A tryptophan on one of the target's helices, with isoleucines, tyrosines and arginines nearby, is the landmark of this site. The target is a pentatricopeptide repeat-containing protein from the seagrass Zostera marina, possibly just one domain of it, and the binder is a helical miniprotein of 73 residues.

Target sequence: MPKDNVVSWNVIISGYVSNGVYFKAIDIFWRMRDSGVQPDIISFASILSACSQFTVLEQGREIHSYISNHKLESSEVIMGALLDMYAKCGAVEEARHVFYRLQVRDIVSWTSMIMAYRVQVCNLWSSRTNAREYLHYLGVSA

Starting binder: SEEEMKKVFEEFLPLLQEMAQMPTDPKNESLQLFEGLLELAEMMIEENPELKDNPEFKKAIEAIKEQIKKAKQ

The two are predicted to dock like this:
Amino acid sequence: MPKDNVVSWNVIISGYVSNGVYFKAIDIFWRMRDSGVQPDIISFASILSACSQFTVLEQGREIHSYISNHKLESSEVIMGALLDMYAKCGAVEEARHVFYRLQVRDIVSWTSMIMAYRVQVCNLWSSRTNAREYLHYLGVSA
Amino acid sequence: SEEEMKKVFEEFLPLLQEMAQMPTDPKNESLQLFEGLLELAEMMIEENPELKDNPEFKKAIEAIKEQIKKAKQ
Repeated sequence: MPKDNVVSWNVIISGYVSNGVYFKAIDIFWRMRDSGVQPDIISFASILSACSQFTVLEQGREIHSYISNHKLESSEVIMGALLDMYAKCGAVEEARHVFYRLQVRDIVSWTSMIMAYRVQVCNLWSSRTNAREYLHYLGVSA
Repeated sequence: SEEEMKKVFEEFLPLLQEMAQMPTDPKNESLQLFEGLLELAEMMIEENPELKDNPEFKKAIEAIKEQIKKAKQ
């Protein structure tokens, strides 16, 4: 059982993230909050990285809600992690809102925003390519 | 820094050029994407005014504006 401090909880969260068991990492994150231990910058960086890696947008939105409700939006590390999470999940509108609210827009934040649009473009091309291939298979021209 | 923005520009320009070549689609999903890309390009010019005179950037921006115009017709 984790000790009643954030470091012990973060070790477990990081372990699950490193092993690709993101549901457990997210479960442990919320159990830490429920136990009365406040998440810190490392907690948020780890859990948002997991949401990004495994594209679990709904969970990322819940974590964003927590960040807003606890007025943690002044942290450049947390907001950068949020931007990266939204960008990799293809949530362009949420990514854009985070990006516009940053105090400093550095190369990492610009790259994340461009990535968000690139993901959306790739999704559009994949959809159109599948439809064209299907229509071509049926003998229908554009 | 100028070096950092050059790297960002080198990633962004190809994306704009790819979008400018996207086949026209009457669906509303493409309009929001074009408008978002245009806004991002305008922000980049605000932070680096010399980019407004870059010929490839100007051409890509005008192509995106044309896609927006067609989508609203």

All structures and binding outcomes here come from computation, not measurement.

The binder's first two helices lay hydrophobic side chains over that tryptophan, Trp110, and over the target's Ile107, Ile114, Tyr117 and Val121. The loop between them reaches the target's Trp125 and Arg128. Each step alters the working design, meaning the best one so far, and is compared with it.

## Step 1: V8M+L33H+E47G

The V8M+L33H+E47G mutant looks like a step backward in predicted binding. Before the change, the binder's Val8 rests against the target's Ile107 and Trp110, Leu33 lies against Tyr117 and Gln120, and Glu47 forms a salt bridge to Arg105 and a hydrogen bond to Trp110. The variant cannot be placed reliably on the target. Methionine is longer, histidine is more polar and glycine has no side chain, so any of them could be responsible.

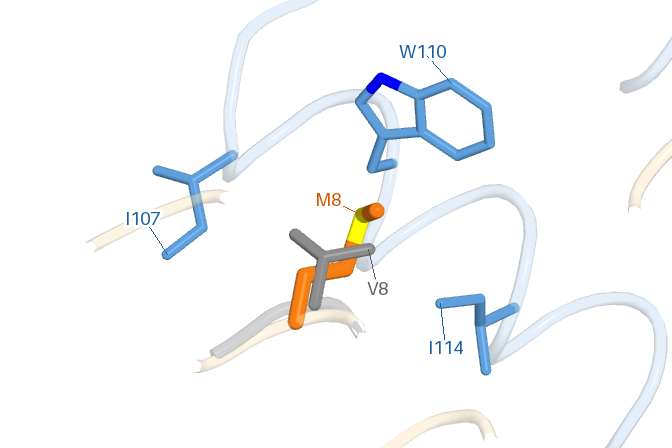
V8M, laid onto the earlier pose, near the target's Ile107, Trp110 and Ile114, with the old side chain gray, the new one orange and target residues blue. Throughout, dashed lines are the polar contacts of just the one model drawn; only those that persist from model to model count as bonds in the text.

## Step 2: M19L

Variant M19L is predicted to be affinity-enhancing. Met19, on the binder's first helix, sits against the target's Val121, while leucine only grazes it, so the contacts do not explain the gain. Leucine is less flexible and may cost less to hold in place. M19L joins the working design.

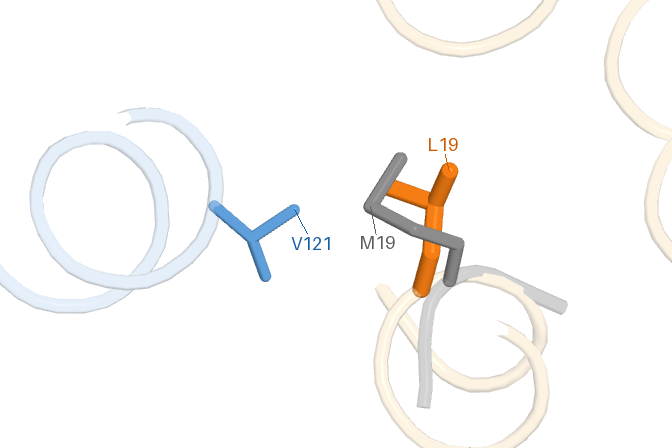
M19L beside the target's Val121.

## Step 3: M44W

Grafting M44W onto the working design greatly loosens its predicted grip on the target. Met44, on the binder's second helix, nestles against the target's Trp110, and with tryptophan there no dependable complex emerges. A slender, flexible methionine can mold itself to an aromatic ring, whereas a second rigid ring system probably lacks room. Met44 stays.

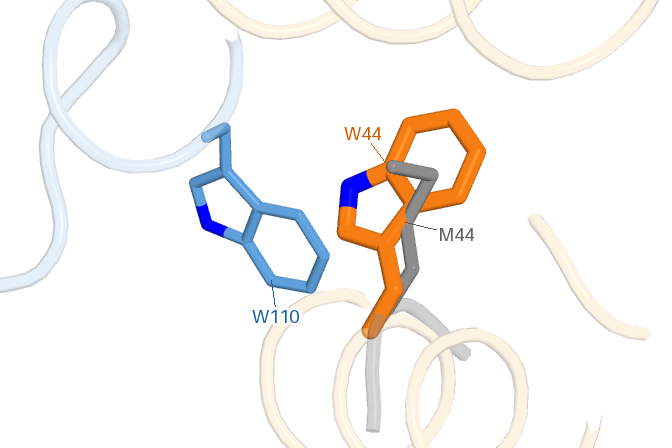
M44W beside the target's Trp110.

## Step 4: M22R

Where M22R is made, the binder's predicted affinity slips. Met22, in the binder's loop, covers the target's Leu124 and Trp125. Arginine keeps only Trp125, and the binder shifts, picking up contacts with the target's Ile107, Val121 and Tyr137 that do not make up the difference. A positive charge is plausibly a poor fit for a greasy patch close to the target's Arg128.

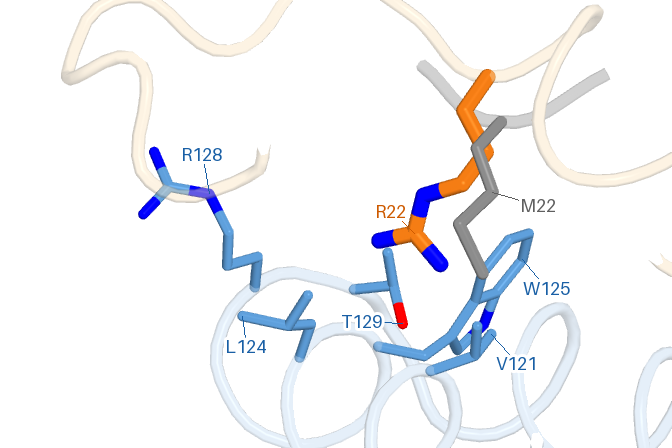
M22R with the target's Leu124, Trp125 and Arg128.

## Step 5: L15H+E18L+L40W

For L15H+E18L+L40W, the prediction is strongly unfavorable. In the working design, the binder's Leu15 touches the target's Tyr117, Glu18 has no consistent partner, and Leu40 fits among Phe99, Trp110, Met113 and Tyr117. No trustworthy binding arrangement is found for the variant. Crowding by tryptophan at the enclosed position 40 is a natural suspect, but it is not tested alone.

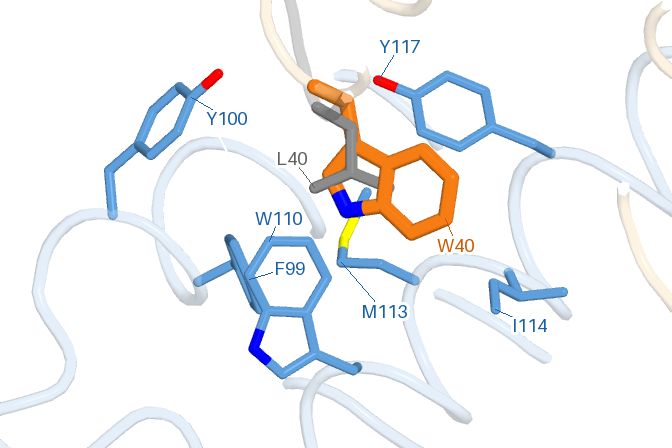
L40W among the target's Phe99, Trp110, Met113 and Tyr117.

## Step 6: E47K

The short version for E47K: predicted binding is worse. The binder's Glu47, on the second helix, pairs with the target's Arg105, and lysine turns that attraction into a likely repulsion. The binder repositions so that Lys47 lies against Trp125, at the other end of the site. This suggests that the charge pair helps set the binder's orientation, and Glu47 is retained.

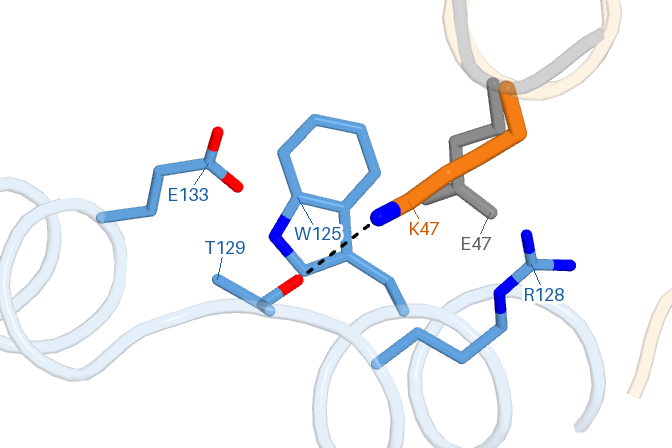
E47K, with the old binder laid onto the new pose, near the target's Trp125, Arg128 and Glu133.

## Step 7: E11T+N28D+E50K

The E11T+N28D+E50K mutant looks like a large improvement in predicted binding. The binder's Glu11 brushes the target's Thr111 and Arg118, and Thr11 just as lightly brushes Ile114 and Arg118. Positions 28 and 50 have no lasting target contact before or after.

The new contacts appear elsewhere: the binder's Glu18 meets Tyr137, Ser30 meets Leu124 and Glu47 settles against Trp110. The effect may be an indirect one on how the helices sit, and no single substitution can take the credit. All three are carried forward.

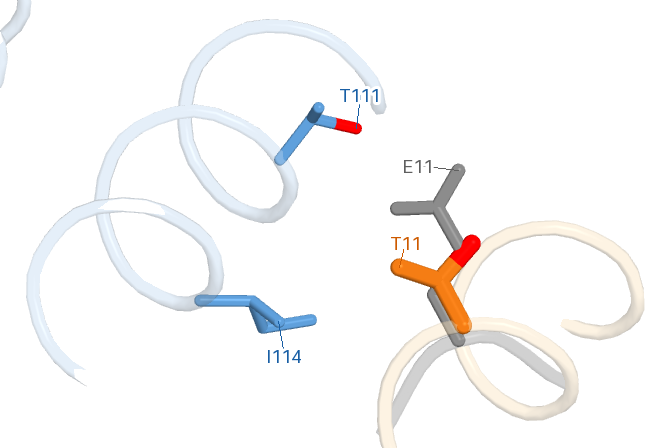
E11T near the target's Thr111 and Ile114.

## Step 8: L15T+E18R+E39R

Variant L15T+E18R+E39R is computed to be affinity-lowering. The binder's Leu15 spans the target's Tyr117, Arg118 and Val121, while the shorter threonine reaches only Arg118. Glu18 gives up its salt bridge to Arg118 and hydrogen bond to Tyr137, and Arg18 sits close to the like-charged Arg118. Arg39 loses the hydrogen bond that Glu39 makes to Tyr100 and only skims that residue and Arg96. Lost hydrophobic coverage and mismatched charge could both contribute.

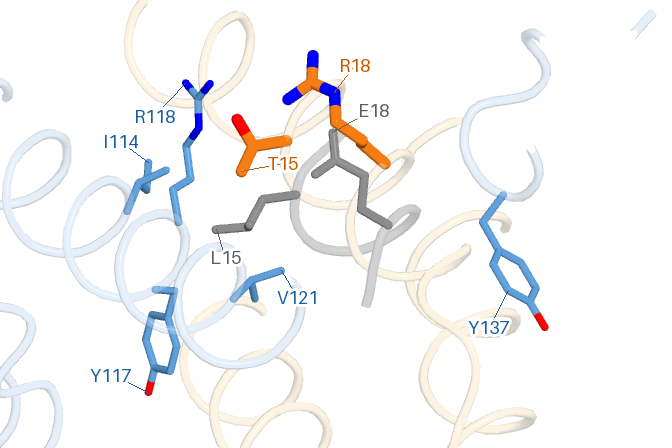
L15T and E18R near the target's Tyr117, Arg118, Val121 and Tyr137.

## Step 9: P14N

Adding P14N to the working design leaves its predicted grip about the same. Neither proline nor asparagine at this first-helix position engages the target consistently. Removing a proline often steadies a helix, but no benefit shows here, and the binder's Glu18 and Ser30 lose their packing against Tyr137 and Leu124. Pro14 remains.

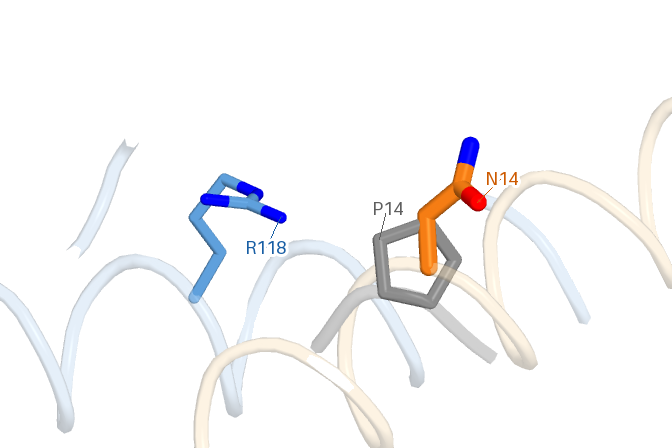
P14N with the target's Arg118.

## Step 10: E18R

Where E18R is made alone, predicted affinity is roughly preserved. The binder loses Glu18's links to the target's Arg118 and Tyr137, but Arg18 lies against Trp125 instead. A long side chain at the edge of an interface can often find another partner. The salt bridge therefore seems replaceable, and the decline in step 8 more likely involves position 15 or 39. The working design keeps Glu18.

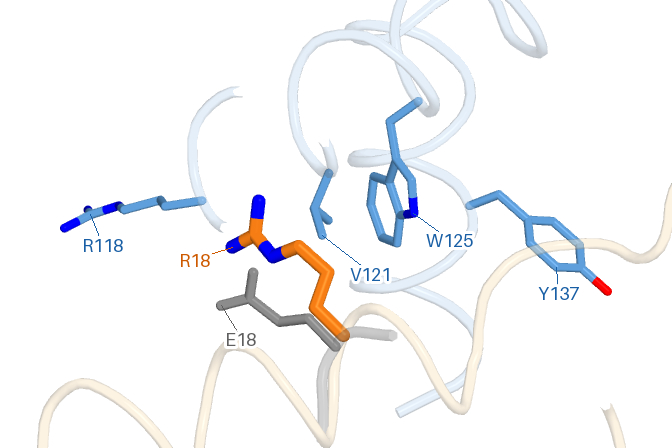
E18R among the target's Arg118, Trp125 and Tyr137.

## Step 11: F12Y+L15F+M22I

For F12Y+L15F+M22I, the modelled effect on binding is unfavorable. The binder's Tyr12 keeps the contact Phe12 has with the target's Ile114, and Phe15 adds Ile114 to leucine's partners. Ile22, however, leaves Leu124 and Trp125 for Tyr137. The backbone of the binder's Gly36 gains a hydrogen bond to Tyr117, while Glu39 loses its packing against Tyr100 and Glu47 its hydrogen bond to Trp110. Extra contact in the middle may be coming at the expense of both ends.

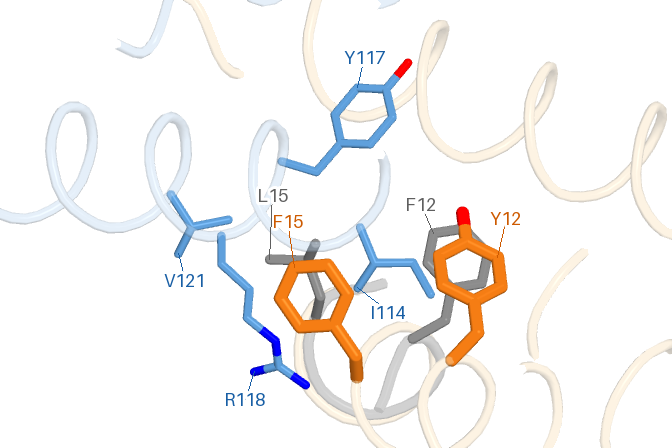
F12Y and L15F beside the target's Ile114, Tyr117, Arg118 and Val121.

## Step 12: L37Y

In short, L37Y is expected to bind less well. Leu37, on the binder's second helix, leans against the target's Tyr117. Tyrosine keeps that contact and reaches Val121 too, but the binder's Leu15 loses both of those partners and Ser30 loses Leu124. The larger ring appears to displace a well-placed neighbor, so Leu37 stays.

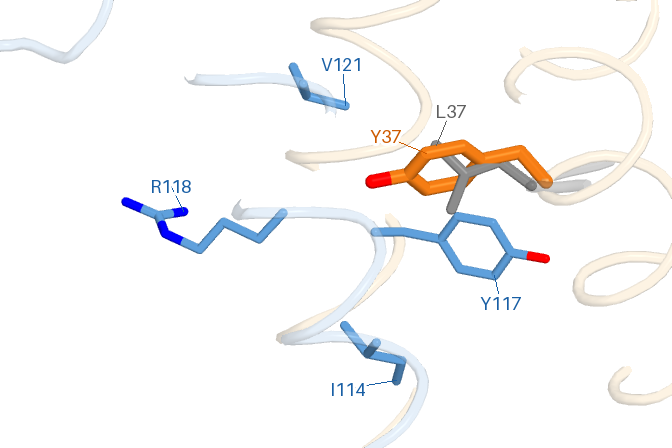
L37Y near the target's Tyr117 and Val121.

## Step 13: E39V

The E39V mutant looks like a big step backward in the predictions. Glu39, on the binder's second helix, lies against the target's Tyr100 and hydrogen-bonds to it, whereas valine holds no regular contact. Valine is short and nonpolar, so it presumably has nothing to offer the tyrosine hydroxyl or the target's nearby Arg96. It is also a poorer helix former.

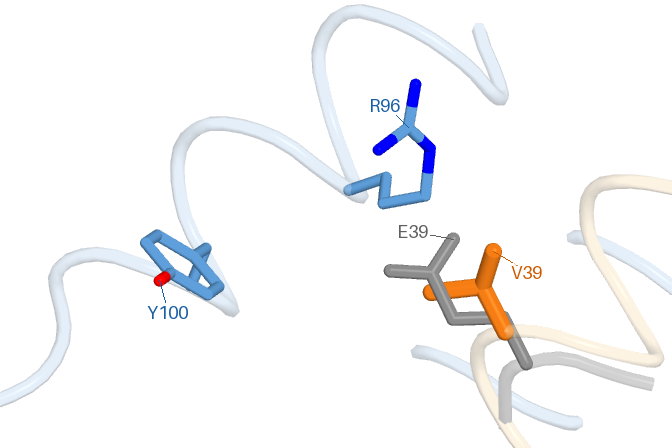
E39V near the target's Arg96 and Tyr100.

## Step 14: M5V+K7Y+E39D

Variant M5V+K7Y+E39D is predicted to enhance affinity. The binder's Val5 gives up Met5's contact with the target's Trp110, though Met43 now reaches that ring. Tyr7 rests firmly against Ile107, which Lys7 only grazes. Asp39 trades the hydrogen bond to Tyr100 for a salt bridge with Arg96, and Pro23 loses touch with Trp125.

Unlike valine, aspartate keeps a negative charge at position 39, and tyrosine offers Ile107 a broad ring. Either could explain the gain, but neither is isolated. All three substitutions enter the working design.

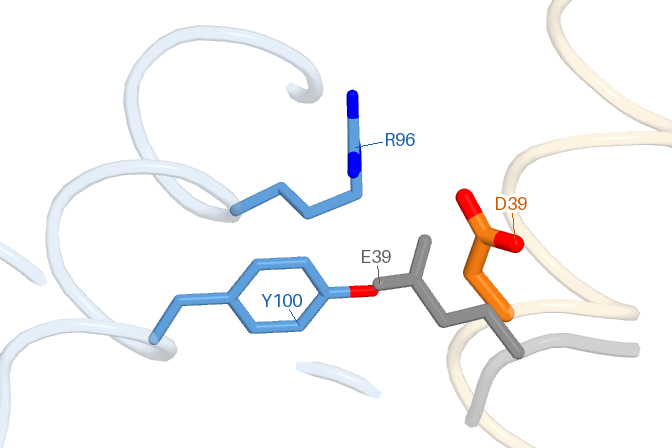
E39D near the target's Arg96 and Tyr100.

## Step 15: E4D+L15N+D39E

Putting E4D+L15N+D39E into the working design loosens its modelled grip. The binder's Asp4 keeps the target's Ile107 and adds Asp106, and Glu39 binds both Arg96 and Tyr100. Asn15, however, retains only Arg118, abandoning Ile114, Tyr117 and Val121. Despite some new packing elsewhere, Glu18 and Glu47 lose their salt bridges. A small polar residue over the hydrophobic center is the likeliest cause, although it does not arrive alone.

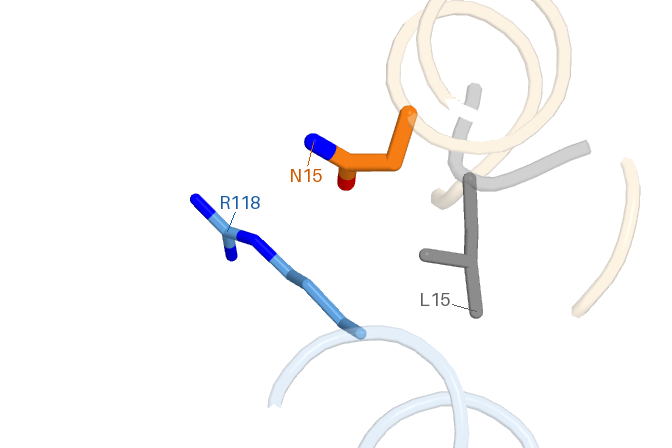
L15N, with the old binder laid onto the new pose, beside the target's Arg118.

## Step 16: L37Q

With L37Q, predicted affinity falls sharply. The binder's Gln37 still touches the target's Tyr117, as leucine does, while Glu18 loses its salt bridge to Arg118. Given step 10, that loss alone hardly explains so large a drop. More plausibly, a polar amide is costly in this hydrophobic setting. Leu37 is kept.

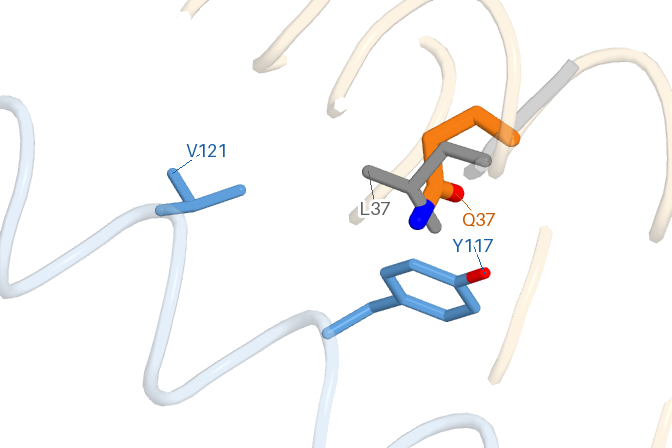
L37Q beside the target's Tyr117 and Val121.

## The resulting design

The best design is the one from step 14, carrying M5V+K7Y+E11T+M19L+N28D+E39D+E50K. It is predicted to bind far better than the starting binder, with a confidently modelled interface.

Final binder: SEEEVKYVFETFLPLLQELAQMPTDPKDESLQLFEGLLDLAEMMIEENPKLKDNPEFKKAIEAIKEQIKKAKQ

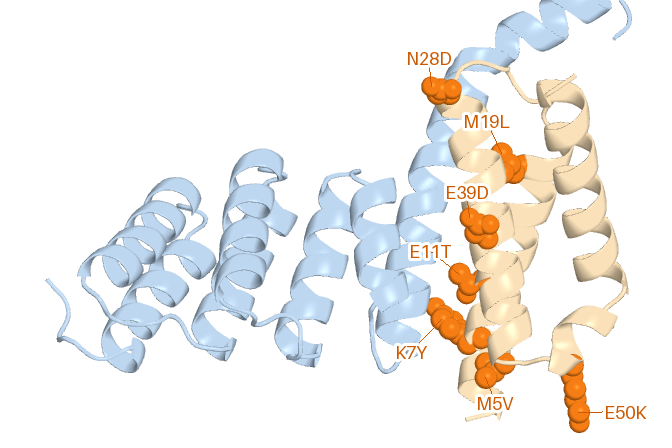
The whole final complex, with the target pale blue, the binder pale orange and side chains that differ from the start as orange spheres.

## What this target wants

The predictions favor a closely fitted hydrophobic center. The binder's Val8, Leu40, Met43 and Met44 surround the target's Trp110, while Phe12, Leu15, Leu19, Leu33 and Leu37 cover the strip of Ile114, Tyr117 and Val121. Leucine at 37 does better than either a larger or a more polar residue, and it beats methionine at 19. Every variant replacing Leu15 fares worse, though always alongside other substitutions. Toward the ends, Met22 covers the target's Leu124 and Trp125, and Tyr7 covers Ile107.

Around the rim, the predictions favor acidic binder residues facing the target's arginines, especially Glu47 for Arg105 and aspartate or glutamate at 39 for Arg96 and Tyr100. Asp25 pairs with Arg128 but is untested, and position 18 tolerates a reversal of charge.

The things to avoid, on this computed evidence, are bulky rings at 37 and 44, polar residues at 37 and probably 15, positive charge at 22 and 47, and a small nonpolar side chain at 39.